Interviewer: The target is a Knr4/Smi1-like domain-containing protein from Bacillota.

Target sequence: MYDFEFLNKYVSELNNPQNQDKKHIIYRLEDDVIEAEKRLGEKFPNELREFYLKVGYGFICNFDKTRRNRLMDPHSVADFILGEDDFIDSTIRELYPDNMLVFFEVGEGTYLTLDLEQEQEGGICPVYYFEEKIATSLEEFLKRMDEETDYYIHLNE

Starting minibinder: MSEEERKRFVSYLIKNYKFLKFLARRAKDMLIENGDTDFLEDVEEYMKEFVKKMKKADKLTDEELEEADKEVQSWIDRVEARIRKYKNQ

The predicted pose of the binder on its target:
Amino acid sequence: MYDFEFLNKYVSELNNPQNQDKKHIIYRLEDDVIEAEKRLGEKFPNELREFYLKVGYGFICNFDKTRRNRLMDPHSVADFILGEDDFIDSTIRELYPDNMLVFFEVGEGTYLTLDLEQEQEGGICPVYYFEEKIATSLEEFLKRMDEETDYYIHLNE
Amino acid sequence: MSEEERKRFVSYLIKNYKFLKFLARRAKDMLIENGDTDFLEDVEEYMKEFVKKMKKADKLTDEELEEADKEVQSWIDRVEARIRKYKNQ
């Protein structure tokens, strides 16, 4: 159903992100998805869940040490929702309504979201940068990032 | 470093810290089962101190930020080494 195969070549078993020059860096998950879902009392949207289960989590368009671009691991998503993130205060969390699932750290206190109210067949939710739809699915978002680093920053220029 | 470069470097440090947190969370049961609770306490204490330091990052020198980078990388290596050690038992 989903096509994430183009990212399999970036899955790393032993590296940490600060020492890699690869375009993307992805780490496999184990029980992290199930454990995070237990913390939340709900399952992740299926497209994101399948990405976690079959690919992992990590850094999309990993550049020099001044960039974040982190697709958040399942526990970090749960931390944000539950108010348990070490750096996020209530002011930042209030920028993201409950239907907007925070899943990607842009940097500088900014996040991308999945709109759970627009969920379509297959558990596919559109991706948002604040109020701007930047992709119709996680798959589209990742493919567009792979083709053009940070494509959505300049969409309306 | 300019103020913009410092801001981006702090964001990069937090990125690496979040990877450390991911590893520490994964290692926790493994460390407990192998009786390595002193190491677990040490990494958890370091993570708390890292958060406190980064919340006041505007008061750090460039040298202190670069040292923080080396420290978080060292802890990542130490946690990964424990994971490899205990997975091979």
């Amino acid at each position: 159903m989903y096509d994430f195969e183009f990212l399999n070549k970036y899955v790393s078993e032993l590296n940490n992100p600060q020492n890699q020059d690869k375009k993307h860096i992805i780490y496999r998950l184990e029980d992290d998805v199930i454990e995070a879902e237990k913390r939340l009392g709900e399952k992740f949207p299926n497209e994101l869940r399948e990405f976690y289960l079959k690919v992992g989590y990590g850094f999309i368009c990993n550049f020099d040490k001044t960039r974040r671009n982190r697709l958040m691991d399942p526990h970090s998503v749960a931390d944000f929702i539950l108010g348990e993130d070490d750096f996020i205060d209530s002011t930042i969390r209030e920028l993201y309504p409950d239907n907007m699932l925070v899943f990607f750290e842009v940097g500088e206190g900014t996040y991308l979201t999945l709109d759970l109210e627009q969920e379509q067949e297959g558990g596919i939710c559109p991706v948002y940068y604040f109020e701007e739809k930047i992709a119709t699915s996680l798959e589209e978002f990742l493919k567009r990032m792979d083709e053009e680093t940070d494509y959505y920053i300049h969409l309306n220029e | 470093m300019s103020e913009e470069e410092r801001k981006r470097f702090v964001s990069y440090l937090i990125k690496n810290y979040k990877f450390l947190k991911f590893l520490a969370r994964r290692a926790k049961d493994m460390l407990i089962e192998n009786g390595d609770t002193d190491f677990l306490e040490d990494v958890e204490e370091y993570m708390k101190e890292f958060v406190k330091k980064m919340k006041k990052a505007d008061k750090l020198t460039d040298e202190e930020l670069e040292e923080a980078d080396k420290e978080v990388q060292s802890w990542i290596d130490r946690v990964e080494a424990r994971i490899r050690k205990y997975k091979n038992q």

Designer: Every structure and outcome discussed here is computed, not measured.

Interviewer: What happens with M54L, in the binder's second helix?

Designer: Binding is predicted to stay about the same, so the starting design remains the template, the best so far, on which each candidate is built. Leucine rests against the target's Phe87 as methionine does, suggesting that either hydrophobic side chain serves. The binder's Phe50 loses touch with that ring, and its Arg8 with target Thr66, at no evident cost.

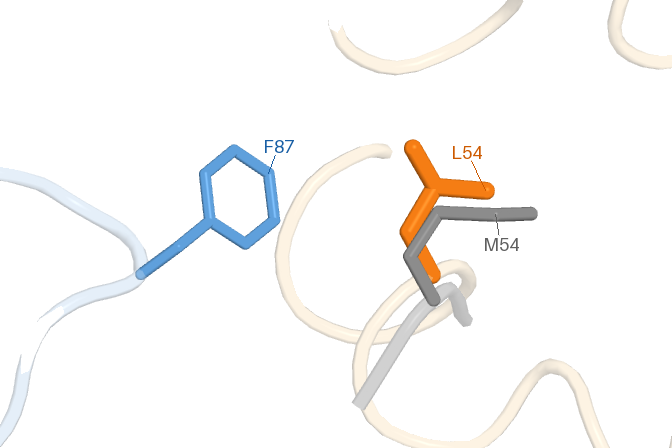
M54L beside target Phe87, with the old side chain gray, the new one orange and the target blue. The close-ups each come from a single predicted structure, whose polar contacts are dashed; some don't hold up in repeat predictions, and the text doesn't count them.

Interviewer: And R25K, in the first helix?

Designer: It is predicted to diminish binding and is dropped. Arg25 lies against the target's His75 and forms a salt bridge with its Asp79, despite the like charge of target Arg39 nearby. Lysine keeps only the His75 contact, and some neighboring interactions fall away too. Arginine's longer reach and broad charged tip probably make the bridge possible.

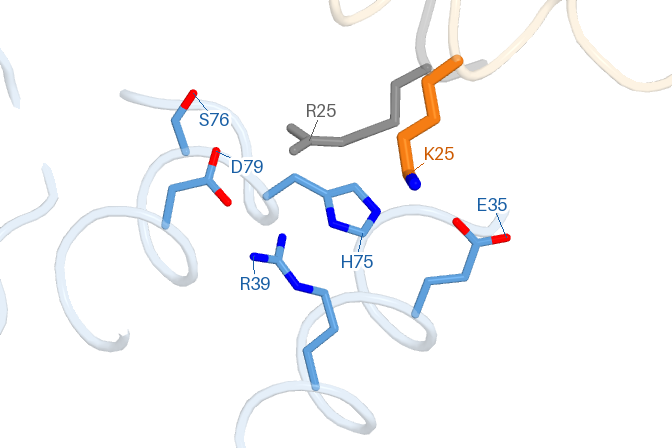
R25K with target Arg39, His75 and Asp79.

Interviewer: What about I76A, in the third helix?

Designer: The predicted stability of the complex is essentially unchanged, and the template keeps isoleucine. Neither side chain makes steady contact with the target.

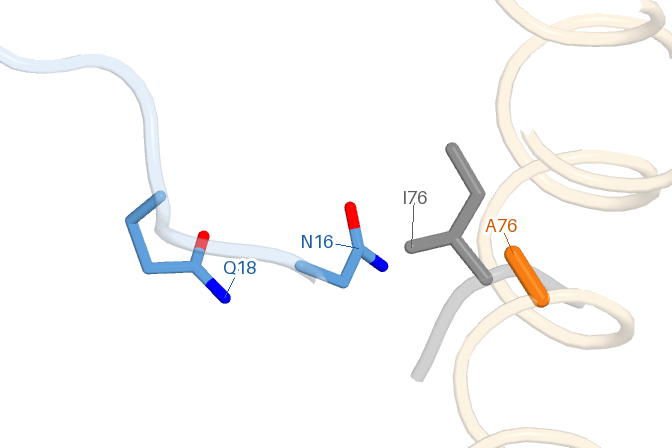
I76A with target Asn16 and Gln18.

Interviewer: How does F22Y fare, back in the first helix?

Designer: It is predicted to destabilize the complex greatly, so phenylalanine stays. Phe22 nestles against the target's Leu29, Tyr57 and Asp73, whereas tyrosine leaves them for Asp32. The binder's Arg26 also loses its hydrogen bond to the backbone of target Arg28. The added hydroxyl may fit poorly where the ring's tip normally sits.

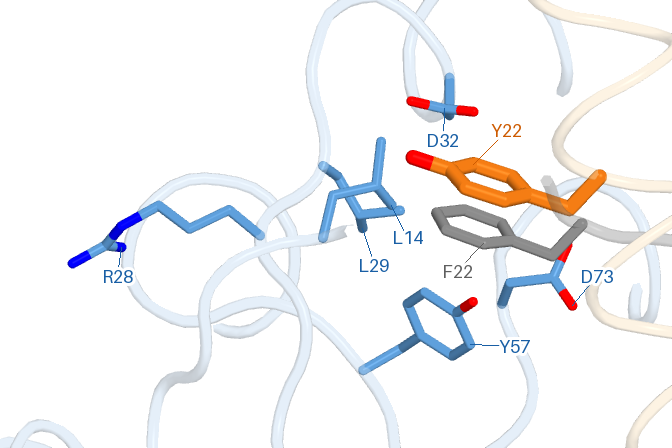
F22Y with target Leu29, Asp32, Tyr57 and Asp73.

Interviewer: What does Y12M do in that helix?

Designer: This candidate is predicted to diminish binding and is set aside. Tyr12 leans on the target's Lys65, while methionine touches Thr66 and Arg67 as well. However, binder Lys15 loses its hydrogen bond to target Asn62, and binder Lys18 its packing against target Glu105. A flexible chain may support this region less well than a flat ring, despite its wider contact.

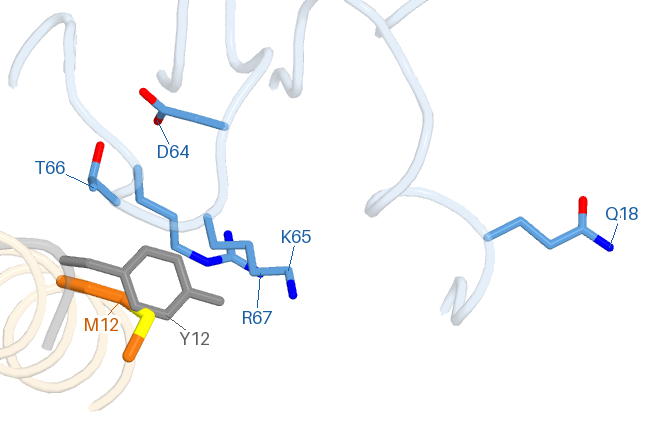
Y12M with target Lys65, Thr66 and Arg67.

Interviewer: Suppose K7R, K21N and F22Y come together, all in the first helix.

Designer: They are predicted to diminish binding sharply, and none is kept. Arg7 gains a salt bridge to the target's Glu108, which lysine only grazes, but Asn21 gives up Lys21's bridges to target Asp79 and Asp86. Tyr22 now stays against the target's Leu29 and Tyr57 and hydrogen bonds to its Arg28 backbone, yet again misses Asp73. Since F22Y alone does so poorly, the cost of K21N cannot be separated out.

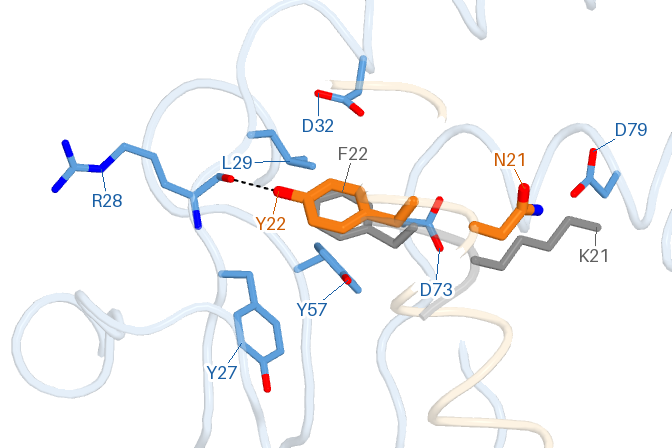
F22Y and K21N with target Arg28, Leu29, Tyr57, Asp73 and Asp79.

Interviewer: And Y12L?

Designer: Leucine is predicted to destabilize the complex, so the template holds. It trades tyrosine's contact with target Lys65 for Thr66 and Arg67, and binder Lys15 again loses its bond to target Asn62. With both aliphatic replacements falling short, I infer that hydrophobicity alone is not enough here.

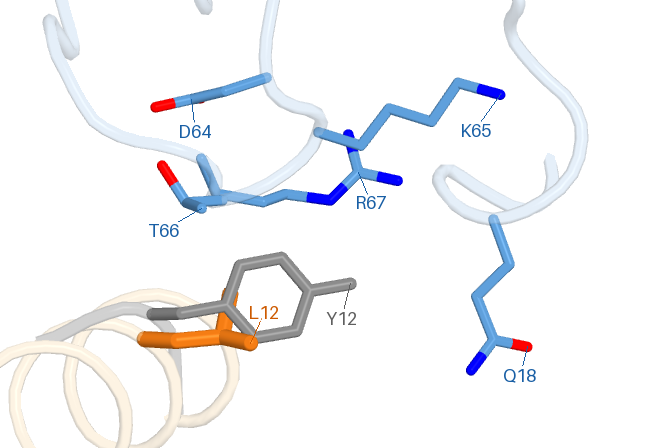
Y12L with target Lys65, Thr66 and Arg67.

Interviewer: What comes of F9L, also in the first helix?

Designer: It is predicted to diminish binding and is not carried forward. Neither residue steadily touches the target, and although binder Lys18 stops packing against target Glu105, the contacts don't really explain the result. Phe9 might help hold the binder's own helices in place.

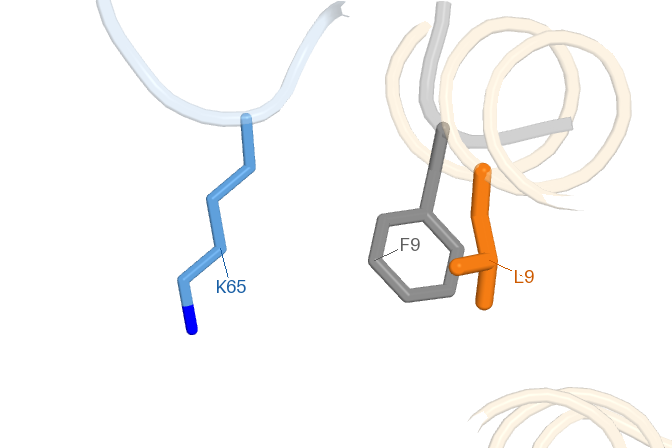
F9L with target Lys65.

Interviewer: How about I14R and K18Y in the first helix, with A81N in the third?

Designer: Together they are predicted to boost binding, and this candidate becomes the template. Lys18 forms salt bridges with the target's Asp85 and Glu105 but sits near the positive Arg70. Tyr18 instead lies against Arg70 and Asp85 and hydrogen bonds to the latter, plausibly replacing repulsion with a close fit.

Arg14 keeps isoleucine's contact with target Phe87 but not with Arg68, and position 81 has no steady contact before or after. Elsewhere, binder Lys15 reaches target Glu105 while losing its bond to Asn62, and binder Ile83 meets target Leu14. No single edit can take the credit.

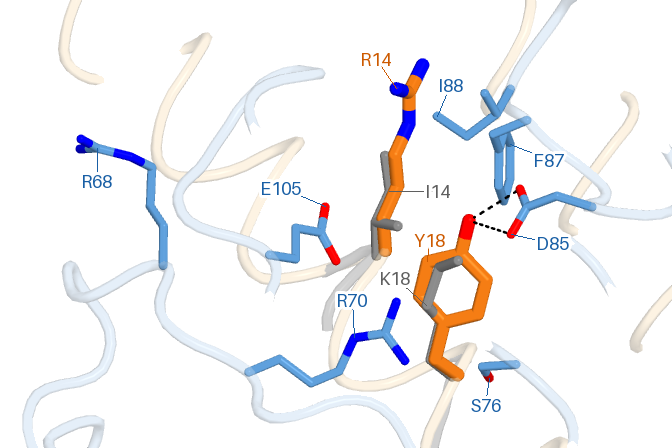
K18Y and I14R with target Arg68, Arg70, Asp85, Phe87 and Glu105.

Interviewer: What about K15Y and R26M in the first helix, plus R84M in the third?

Designer: Predicted binding hardly moves, so the template is unchanged. Tyr15 reproduces lysine's contacts with the target's Phe59, Arg68, Arg70 and Glu105, including a hydrogen bond to the Arg68 backbone. Met26 loses arginine's salt bridge to target Asp32 and its bond to the Arg28 backbone. Met84 keeps target Leu14 but lets go of Asn15, which binder Asn81 now hydrogen bonds to. Gains and losses may cancel.

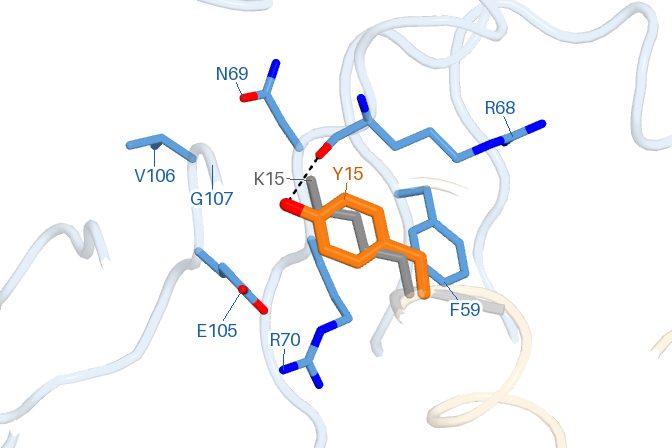
K15Y with target Phe59, Arg68, Arg70 and Glu105.

Interviewer: And K7R by itself?

Designer: The complex is predicted to be about as stable as before, and lysine stays. Both side chains merely brush the target's Glu108. The salt bridge from the earlier combination does not reappear, so it seems unreliable.

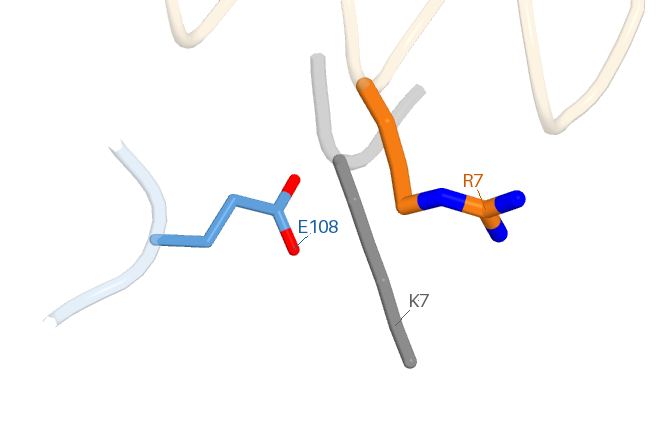
K7R with target Glu108.

Interviewer: What does Y18N do?

Designer: It is predicted to destabilize the complex severely, so tyrosine is retained. Tyr18 covers the target's Arg70 and Asp85 and hydrogen bonds to Asp85, while asparagine scarcely reaches them or Glu105. A short polar group apparently cannot replace the ring and its hydroxyl. This supports Tyr18's importance, though it does not isolate its advantage over lysine.

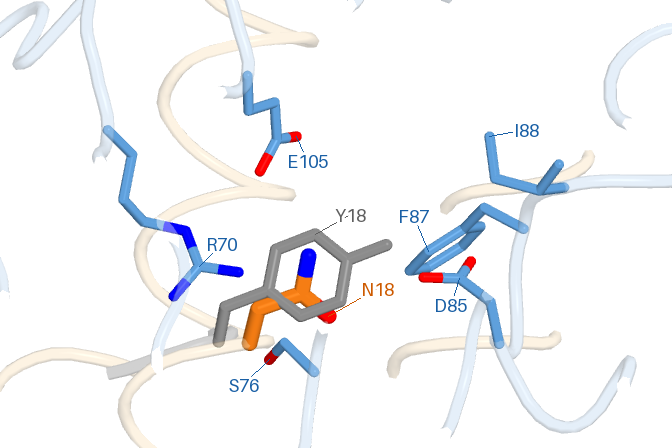
Y18N with target Arg70, Asp85 and Glu105.

Interviewer: And F19H, one position along?

Designer: This edit is predicted to stabilize the complex and joins the template. Phe19 contacts only the target's Tyr27. Histidine keeps that contact, settles against Tyr57 and hydrogen bonds to it, while binder Arg14 gains a salt bridge to target Glu108. A smaller ring with polar nitrogens seems to suit these tyrosines, offering both a flat face and a hydrogen-bonding partner.

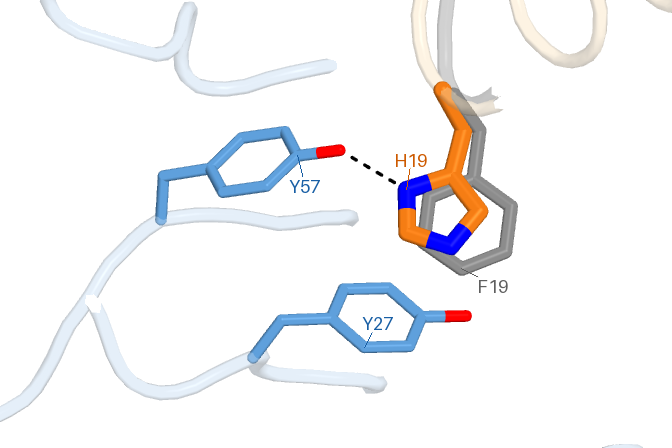
F19H with target Tyr27 and Tyr57.

Interviewer: What follows from R8Q and F22W in the first helix, with D77N in the third?

Designer: No real change in binding is predicted, and none is adopted. Trp22 preserves phenylalanine's contacts with the target's Leu29, Tyr57 and Asp73, adds Tyr27 and hydrogen bonds to Asp32. In possible exchange, binder Arg26 loses its bridge to Asp32 and binder His19 its packing on Tyr57. Gln8 sits more firmly on target Thr66 than arginine does, and position 77 still lacks steady contact. Since tryptophan fits in this combination, bulk alone is unlikely to be tyrosine's problem at position 22.

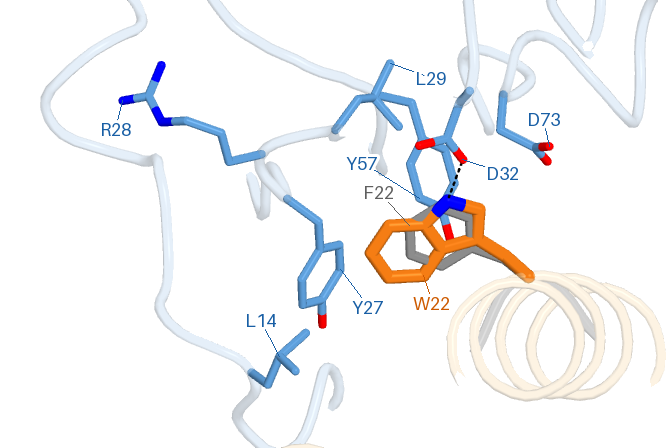
F22W with target Tyr27, Leu29, Asp32, Tyr57 and Asp73.

Interviewer: And V51I, in the second helix?

Designer: Predicted stability is much the same, so valine remains. Both side chains rest on the target's Asp86 and Phe87, and the extra carbon finds no new partner.

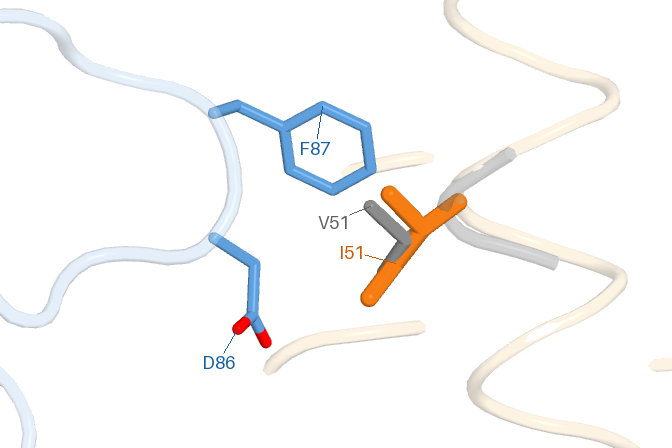
V51I with target Asp86 and Phe87.

Interviewer: Which design comes out best overall?

Designer: The template carrying I14R, K18Y, F19H and A81N. Together these edits are predicted to boost binding greatly over the start, and the modelled interface is confident.

Final sequence: MSEEERKRFVSYLRKNYYHLKFLARRAKDMLIENGDTDFLEDVEEYMKEFVKKMKKADKLTDEELEEADKEVQSWIDRVENRIRKYKNQ

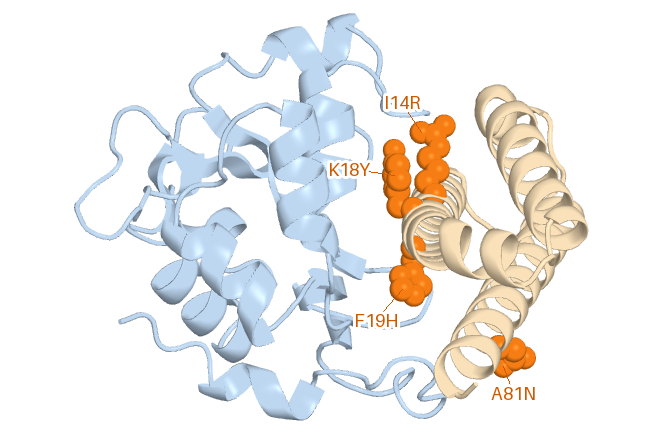
The final complex, with the target pale blue, the binder pale orange and side chains that differ from the start as orange spheres.

Interviewer: So what does this target want from a binder?

Designer: The predictions favor an interface carried by the first helix, with rings matched to their surroundings. The binder's Tyr18 suits the target's Arg70 and Asp85, its His19 suits target Tyr27 and Tyr57, and its Phe22 suits target Leu29, Tyr57 and Asp73. Position 12 does best with tyrosine, beside target Lys65.

Positive side chains meet the target's acidic residues: Arg25 pairs with Asp79, Lys21 with Asp79 and Asp86, Arg26 with Glu30 and Asp32, and Arg14 with Glu108, though only Arg25 is supported by a single edit. In the second helix, hydrophobic residues at 50, 51 and 54 gather around target Phe87, with some latitude at 51 and 54.

Above all, the predictions argue against tyrosine at 22 and a short side chain like asparagine at 18. They also disfavor lysine at 25, methionine or leucine at 12, and leucine in place of Phe9, even though that ring makes no steady contact with the target.